# Minibinder variants against a Hyphomicrobiales DUF995 protein

The site on this DUF995 domain-containing protein from Hyphomicrobiales poses a mixed chemical problem. A helix and nearby strands present aliphatic and aromatic side chains alongside charged residues and polar backbone groups. A binder has to cover the greasy surface without leaving polar groups buried and unpaired.

Target sequence: MTILTKDMLAIIMIGTTHVVDMGGKSAFVHYETADRAHMLLPDGTRFHGLWTLQDDGYKVEWQDGPTGSWKLDHAPGAIDYVDATGIVRGRISRIDFGDPESLAA

Starting minibinder, 80 residues: MDEIEAVERGDRPAALAKGVNIVAKRMGLSNRVFPVLLEEGEDELKLILIVDDEEEDEIVEFIIKRIDEDTFKFTLKRLK

Here is the predicted structure of the unmutated complex.
Amino acid sequence: MTILTKDMLAIIMIGTTHVVDMGGKSAFVHYETADRAHMLLPDGTRFHGLWTLQDDGYKVEWQDGPTGSWKLDHAPGAIDYVDATGIVRGRISRIDFGDPESLAA
Amino acid sequence: MDEIEAVERGDRPAALAKGVNIVAKRMGLSNRVFPVLLEEGEDELKLILIVDDEEEDEIVEFIIKRIDEDTFKFTLKRLK
Repeated sequence: MTILTKDMLAIIMIGTTHVVDMGGKSAFVHYETADRAHMLLPDGTRFHGLWTLQDDGYKVEWQDGPTGSWKLDHAPGAIDYVDATGIVRGRISRIDFGDPESLAA
Repeated sequence: MDEIEAVERGDRPAALAKGVNIVAKRMGLSNRVFPVLLEEGEDELKLILIVDDEEEDEIVEFIIKRIDEDTFKFTLKRLK
């Protein structure tokens, strides 16, 4: 189990869309640039916000939504979203290059 | 095409992301990628990815090497 550092986060986040399994339902998070992000929750709610890479995690500030600090925890075949209190909140089921869900539109 | 290389220079987060996107696009990777193994070394990052192709899954290897303070070499290789 390894918390991903800034370099690996940049590689798997910037320009990609994470499909995150949250208890059997999927959320989509697109990291459009090094500082803009977009999210679609399973219930259809959308967020747009700013994010910043940190040494071993990142911070996200959703417009009209929550602010959070996150880490990604890697094991073979699994990447988990871990919140600031150390609780796993989701697991990446797929990473897509680009914005196939058009979240930045 | 079994192997693609690129070199990118610049600020670390931007250069890393740009290089990965360039070689992925050149290899024609689908937008359905599953990271299997991520390894972080002192001067090397390695990713083993499953690419979900319509007909069959492919396994690809990304190697990113720091060859200078602000310069990175990207190698994307199709594993069989």

All structures and outcomes here are computed, and none has been confirmed by experiment. Each step mutates the working design, meaning the best binder so far, and is compared with it.

Step 1. E40I is predicted to be severely damaging. On binder strand 2, E40 hydrogen-bonds to the side chain and backbone of target T5 and lies against T5 and M8. Isoleucine's side chain cannot form these bonds, which may explain the loss, although the mutant's placement is too uncertain to describe its contacts.

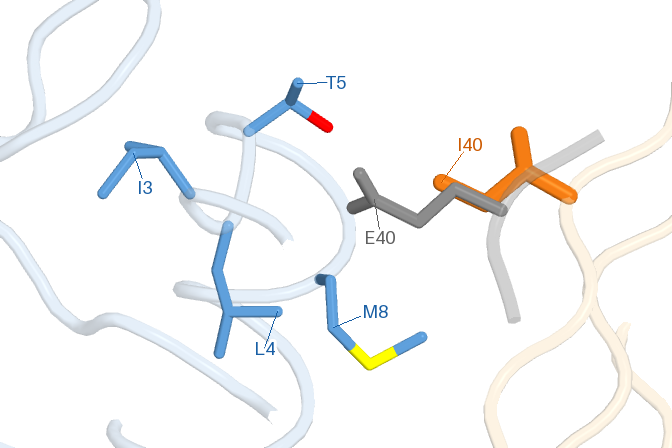
E40I is shown near target I3, L4, T5 and M8, with the old side chain gray, the new one orange and target residues blue. Each close-up shows one of several predicted models, with close polar atoms joined by dashes; some don't hold up in repeat predictions, and the text doesn't count them.

Step 2. P35V is predicted to be tolerated, with no gain, so proline stays. P35, on binder strand 2, touches target I79 and I95, whereas valine reaches only I79. A new backbone hydrogen bond between binder S30 and target F97 may offset the difference.

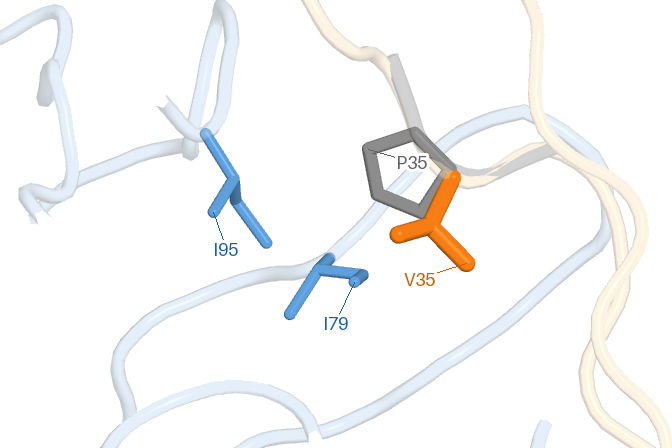
P35V is shown with target I79 and I95.

Step 3. The prediction for N31A is neutral, and it is not kept. This binder loop residue trades packing against target D96 for a backbone hydrogen bond with target F97, a bond that does not require the asparagine side chain.

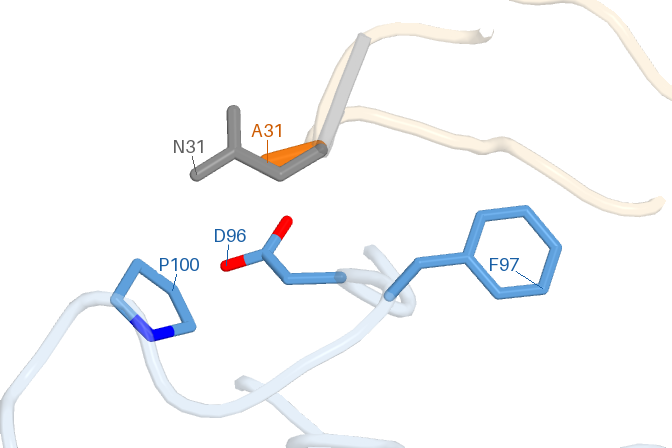
N31A appears beside target D96, F97 and P100.

Step 4. L37V is predicted to be tolerated and leaves the working design as it is. Either side chain on binder strand 2 only grazes target H74, so shortening it probably changes little at the interface.

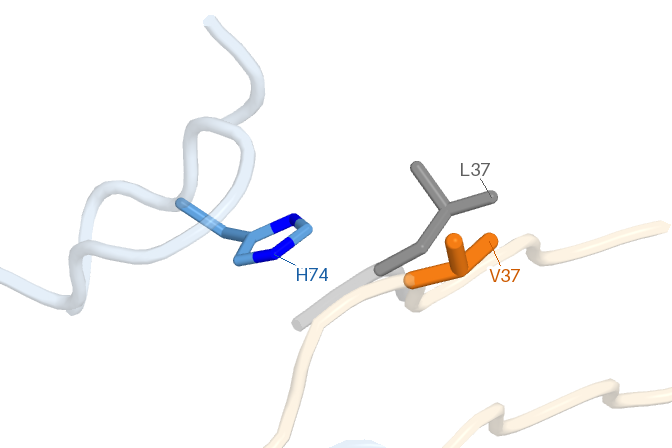
L37V is shown with target H74.

Step 5. L38Y comes out as damaging in the prediction. Binder L38, on strand 2, nestles among target L4, M8, H74 and I79. Tyrosine keeps L4 and M8 and reaches T2, but stops packing against H74 and I79. Some contacts appear elsewhere and others disappear, including the backbone bond from binder V36 to target G77. The larger ring seems to fit poorly and shift the strand.

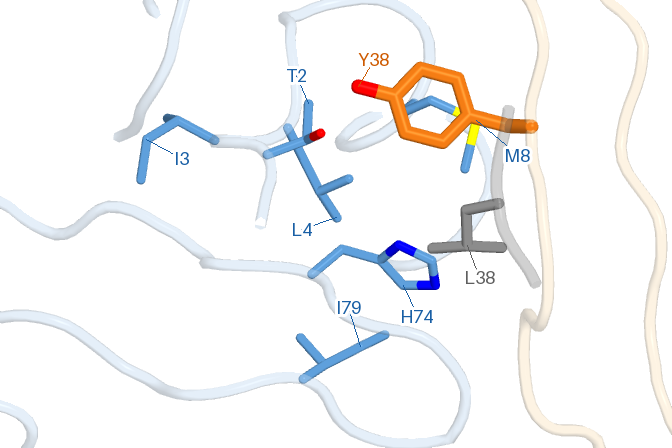
L38Y is shown among target T2, L4, M8, H74 and I79.

Step 6. R66I is predicted to be strongly advantageous and enters the working design. R66, on binder strand 4, has no consistent target contact, and isoleucine only brushes target D7, so direct contacts do not explain the gain. The effect may be indirect: binder N31 gains packing and a backbone bond with target F97, and binder V33 now rests on target I95, although binder L45 loses target I11.

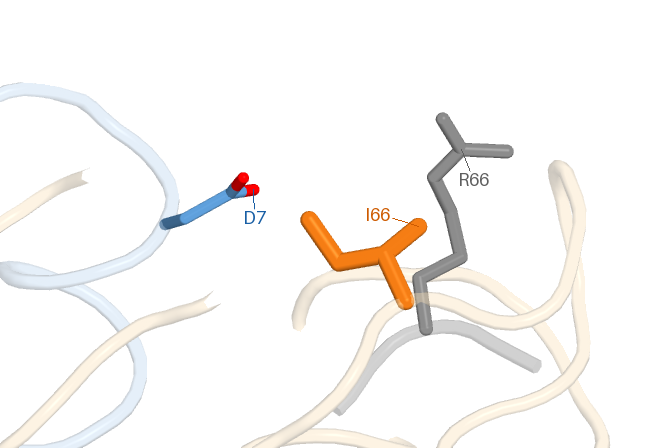
R66I is shown with target D7.

Step 7. Together, N31F, L37S and L38T are predicted to be severely damaging. Binder F31 lies against target D96 and loses the asparagine's bonds to F97, while binder position 37 stays peripheral. Binder T38 hydrogen-bonds to target H74 and still touches M8, but gives up L4, I12 and I79. Underfilling that hydrophobic patch is a plausible cause, though no mutation is isolated.

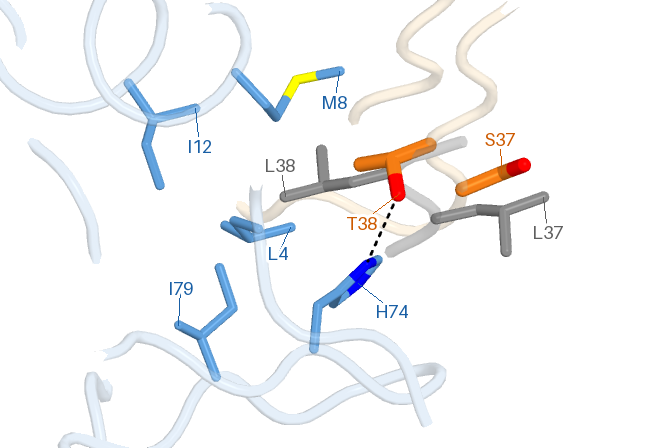
L38T and L37S appear with target L4, M8, I12, H74 and I79.

Step 8. The combination of V20K, N31F and F34D is predicted to be very damaging. V20, on binder helix 1, sits against target I11 and F97. Lysine keeps both contacts and hydrogen-bonds to the backbone of target I11 and I14, but brings a charge into greasy surroundings. Binder F31 retains the backbone bond to target F97, and binder D34 loses the phenylalanine's packing against target S93. Stripping water from the new charges may be costly, but the contributions cannot be separated.

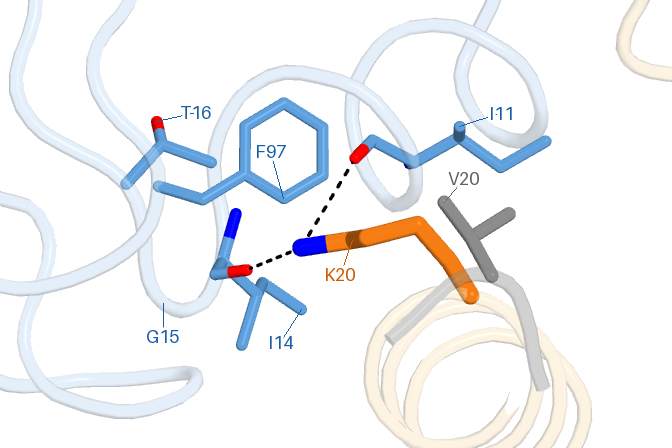
V20K is shown with target I11, I14, G15, T16 and F97.

Step 9. A24R is predicted to be advantageous and is carried forward with R66I. Alanine on binder helix 1 scarcely reaches target F97, while arginine lies against it. A long chain ending in a flat, positive group plausibly suits an aromatic ring. A close approach of like charges, binder R32 and target R94, also disappears.

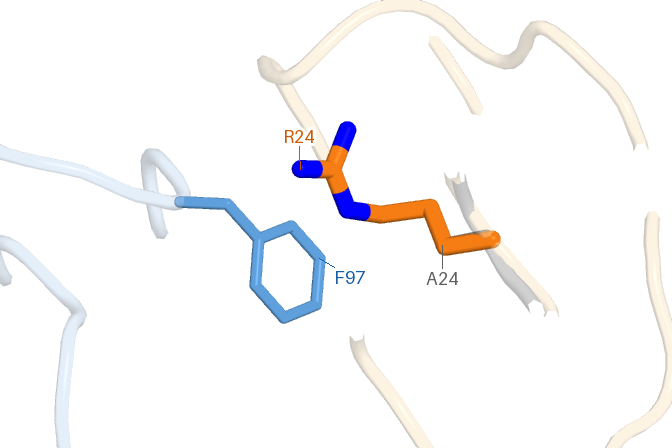
A24R is shown with target F97.

Step 10. For R12N, R24T and E39V together, the prediction is strongly damaging. On binder helix 1, R12 forms a salt bridge with target D7, which asparagine reduces to a hydrogen bond. Binder T24 still touches target F97, and binder position 39 only skims target M8 either way. Losing the charge pair is a likely contributor, but the other mutations may share the blame.

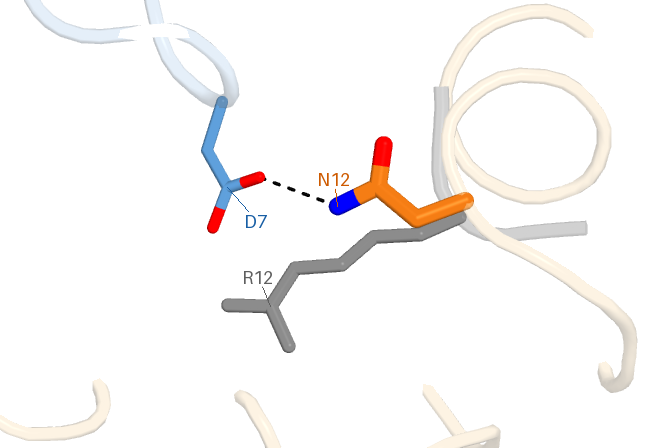
R12N appears beside target D7.

Step 11. V36Y is predicted to be tolerated and is not adopted at this step. The tyrosine on binder strand 2 preserves the backbone bond to target G77 and adds packing against P76 and G77. Binder L38 meanwhile loses target I79, which may cancel any benefit.

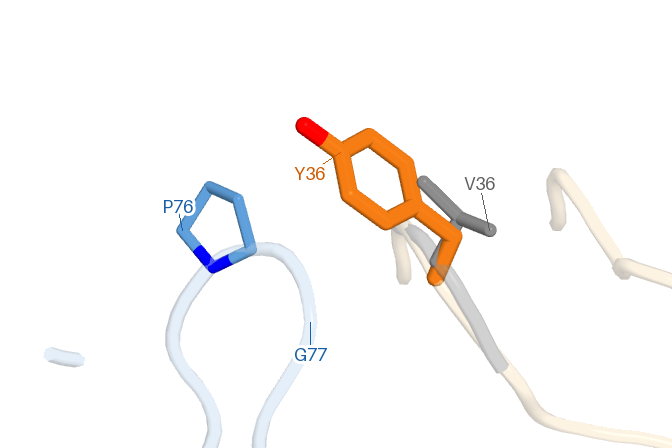
V36Y is shown with target P76 and G77.

Step 12. K46Y has a neutral predicted effect, so lysine remains. K46, on binder strand 3, hardly meets target M8, and tyrosine finds no lasting partner. Changes elsewhere appear to balance: among them, binder R32 gains a salt bridge with target D96, while binder V36 loses its backbone bond to target G77.

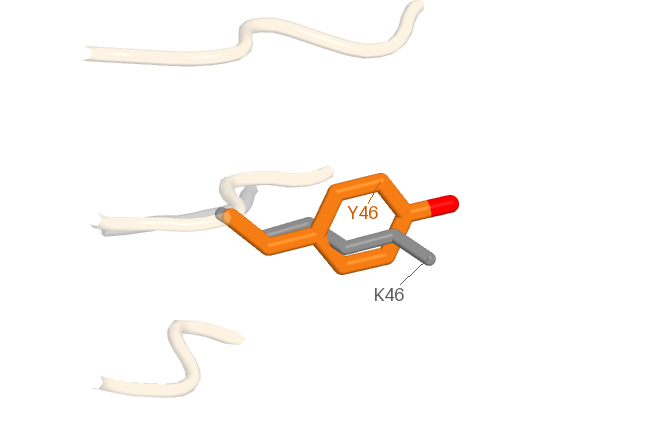
K46Y is shown with the old binder laid onto the new pose and no target residue close enough to draw.

Step 13. R24W is predicted to be tolerated, and the working design keeps arginine. Tryptophan also rests on target F97. Its similar showing suggests that a large side chain with a flat face can serve here without a positive charge.

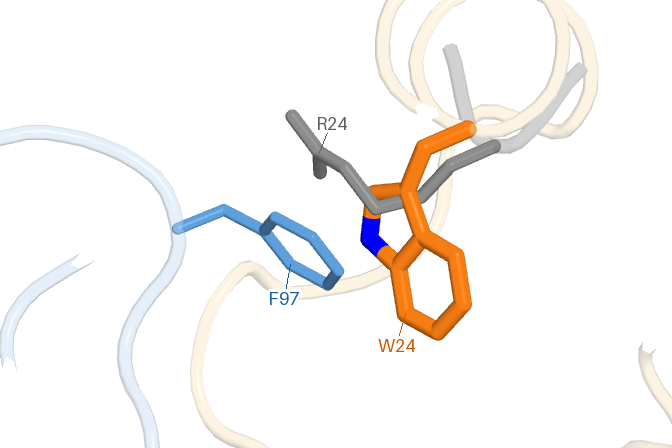
R24W is shown with target F97.

Step 14. R12L is predicted to be severely damaging. Leucine still touches target D7 but cannot form the salt bridge, and new packing by binder P13 and L45 does not compensate. This single mutation supports the inference from step 10 that the target's carboxylate needs a positive partner.

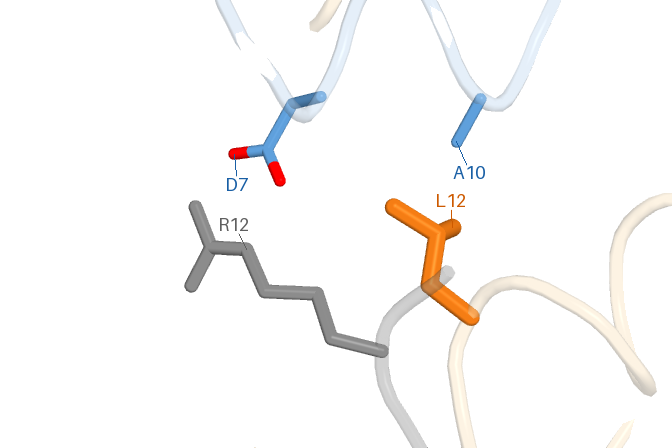
R12L appears with target D7 and A10.

Step 15. The prediction marks R24D as highly damaging. Aspartate still contacts target F97, so the contacts alone do not explain the drop. A short, negative side chain may be a poor neighbor for the ring, particularly with acidic target D96 next in the chain.

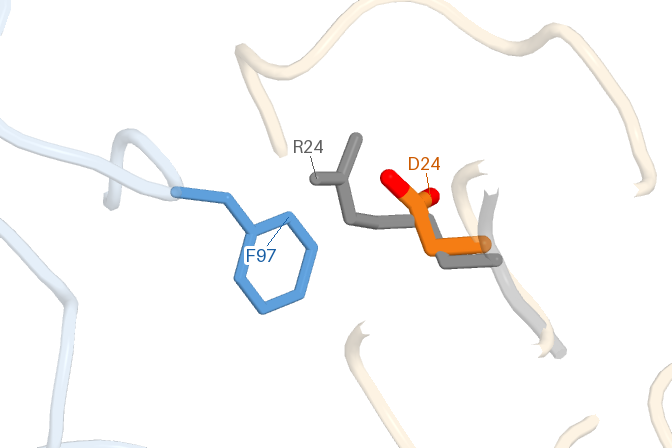
R24D is shown with target F97.

Step 16. R24E is predicted to be very damaging as well. Contact with target F97 persists, and binder L45 regains target I11. Since glutamate's extra length brings no rescue, while uncharged tryptophan matches arginine, negative charge is the likelier problem.

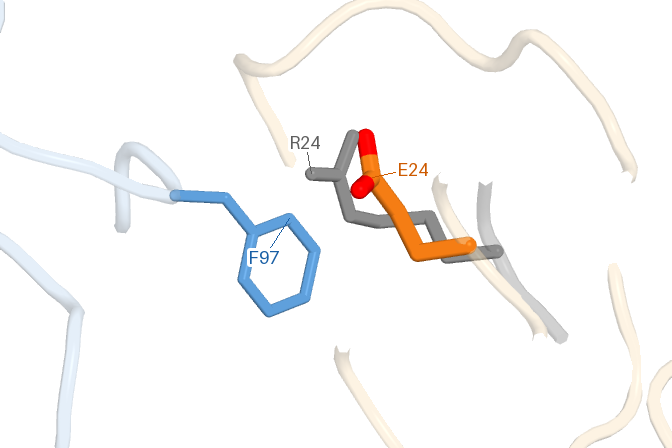
R24E appears beside target F97.

Step 17. A14L, F34R and V36Y are jointly predicted to be advantageous, and all three enter the working design. L14, on binder helix 1, comes within light reach of target I14 and A34, where alanine has no stable contact. On binder strand 2, R34 gives up the phenylalanine's packing against target G77 and S93 and only grazes S93 and R94. Binder Y36 again covers target P76 and G77. V36Y alone is neutral in step 11, so the gain seems to need at least one of the other mutations, but the contacts do not show why.

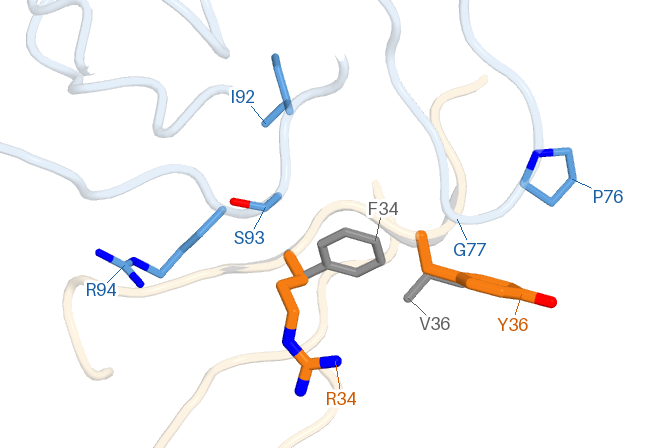
V36Y and F34R are shown with target P76, G77, I92, S93 and R94.

Step 18. N31M is predicted to be tolerated and is not carried forward. Methionine keeps the packing and backbone bond with target F97 and also reaches target P100. As in step 3, the side chain at this loop position appears to matter little.

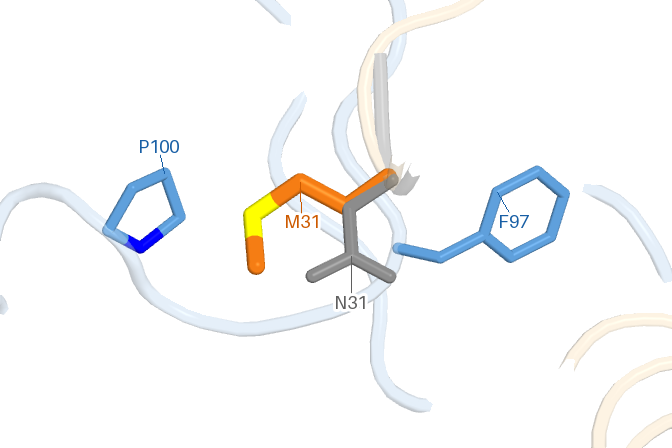
N31M is shown with target F97 and P100.

The best design overall is that of step 17. It carries A14L, A24R, F34R, V36Y and R66I, has a confidently modelled interface, and is predicted to be far better than the start.

Final sequence: MDEIEAVERGDRPLALAKGVNIVRKRMGLSNRVRPYLLEEGEDELKLILIVDDEEEDEIVEFIIKIIDEDTFKFTLKRLK

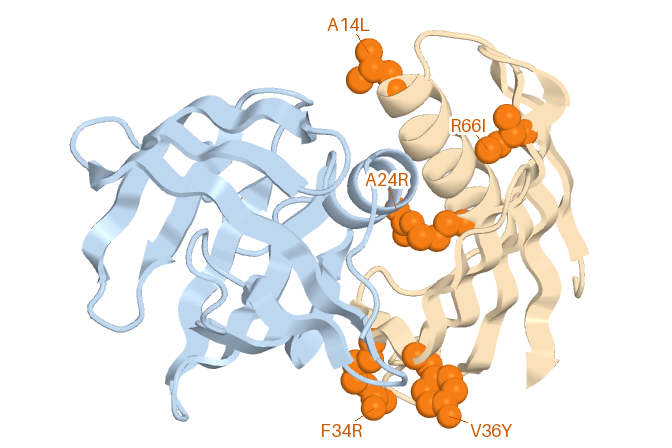
The whole final complex is shown with the target pale blue, the binder pale orange and the side chains that differ from the start as orange spheres.

The predictions favor a hydrophobic interface with specific polar anchors. Binder position 12 calls for a positive side chain to pair with target D7, and position 40 for a hydrogen-bonding one, here glutamate, to meet target T5. Leucine suits binder position 38, against target L4, M8, I12, H74 and I79. Binder L16, V20, L47 and I64 cover target I11, though none is varied alone. Backbone bonds join binder positions 31, 33 and 36 to target F97, I95 and G77, respectively.

Beside target F97, the predictions prefer a large side chain, arginine or tryptophan, at binder position 24. They also favor isoleucine over arginine at binder position 66, and binder L14, R34 and Y36 as a set, for reasons the contacts leave open. In the binder, they argue against acids at 24, losing the charge at 12, isoleucine at 40 and a bulky ring at 38. With less certainty, because these mutations come only in combinations, they also disfavor a small polar residue at 38 and a charge at 20.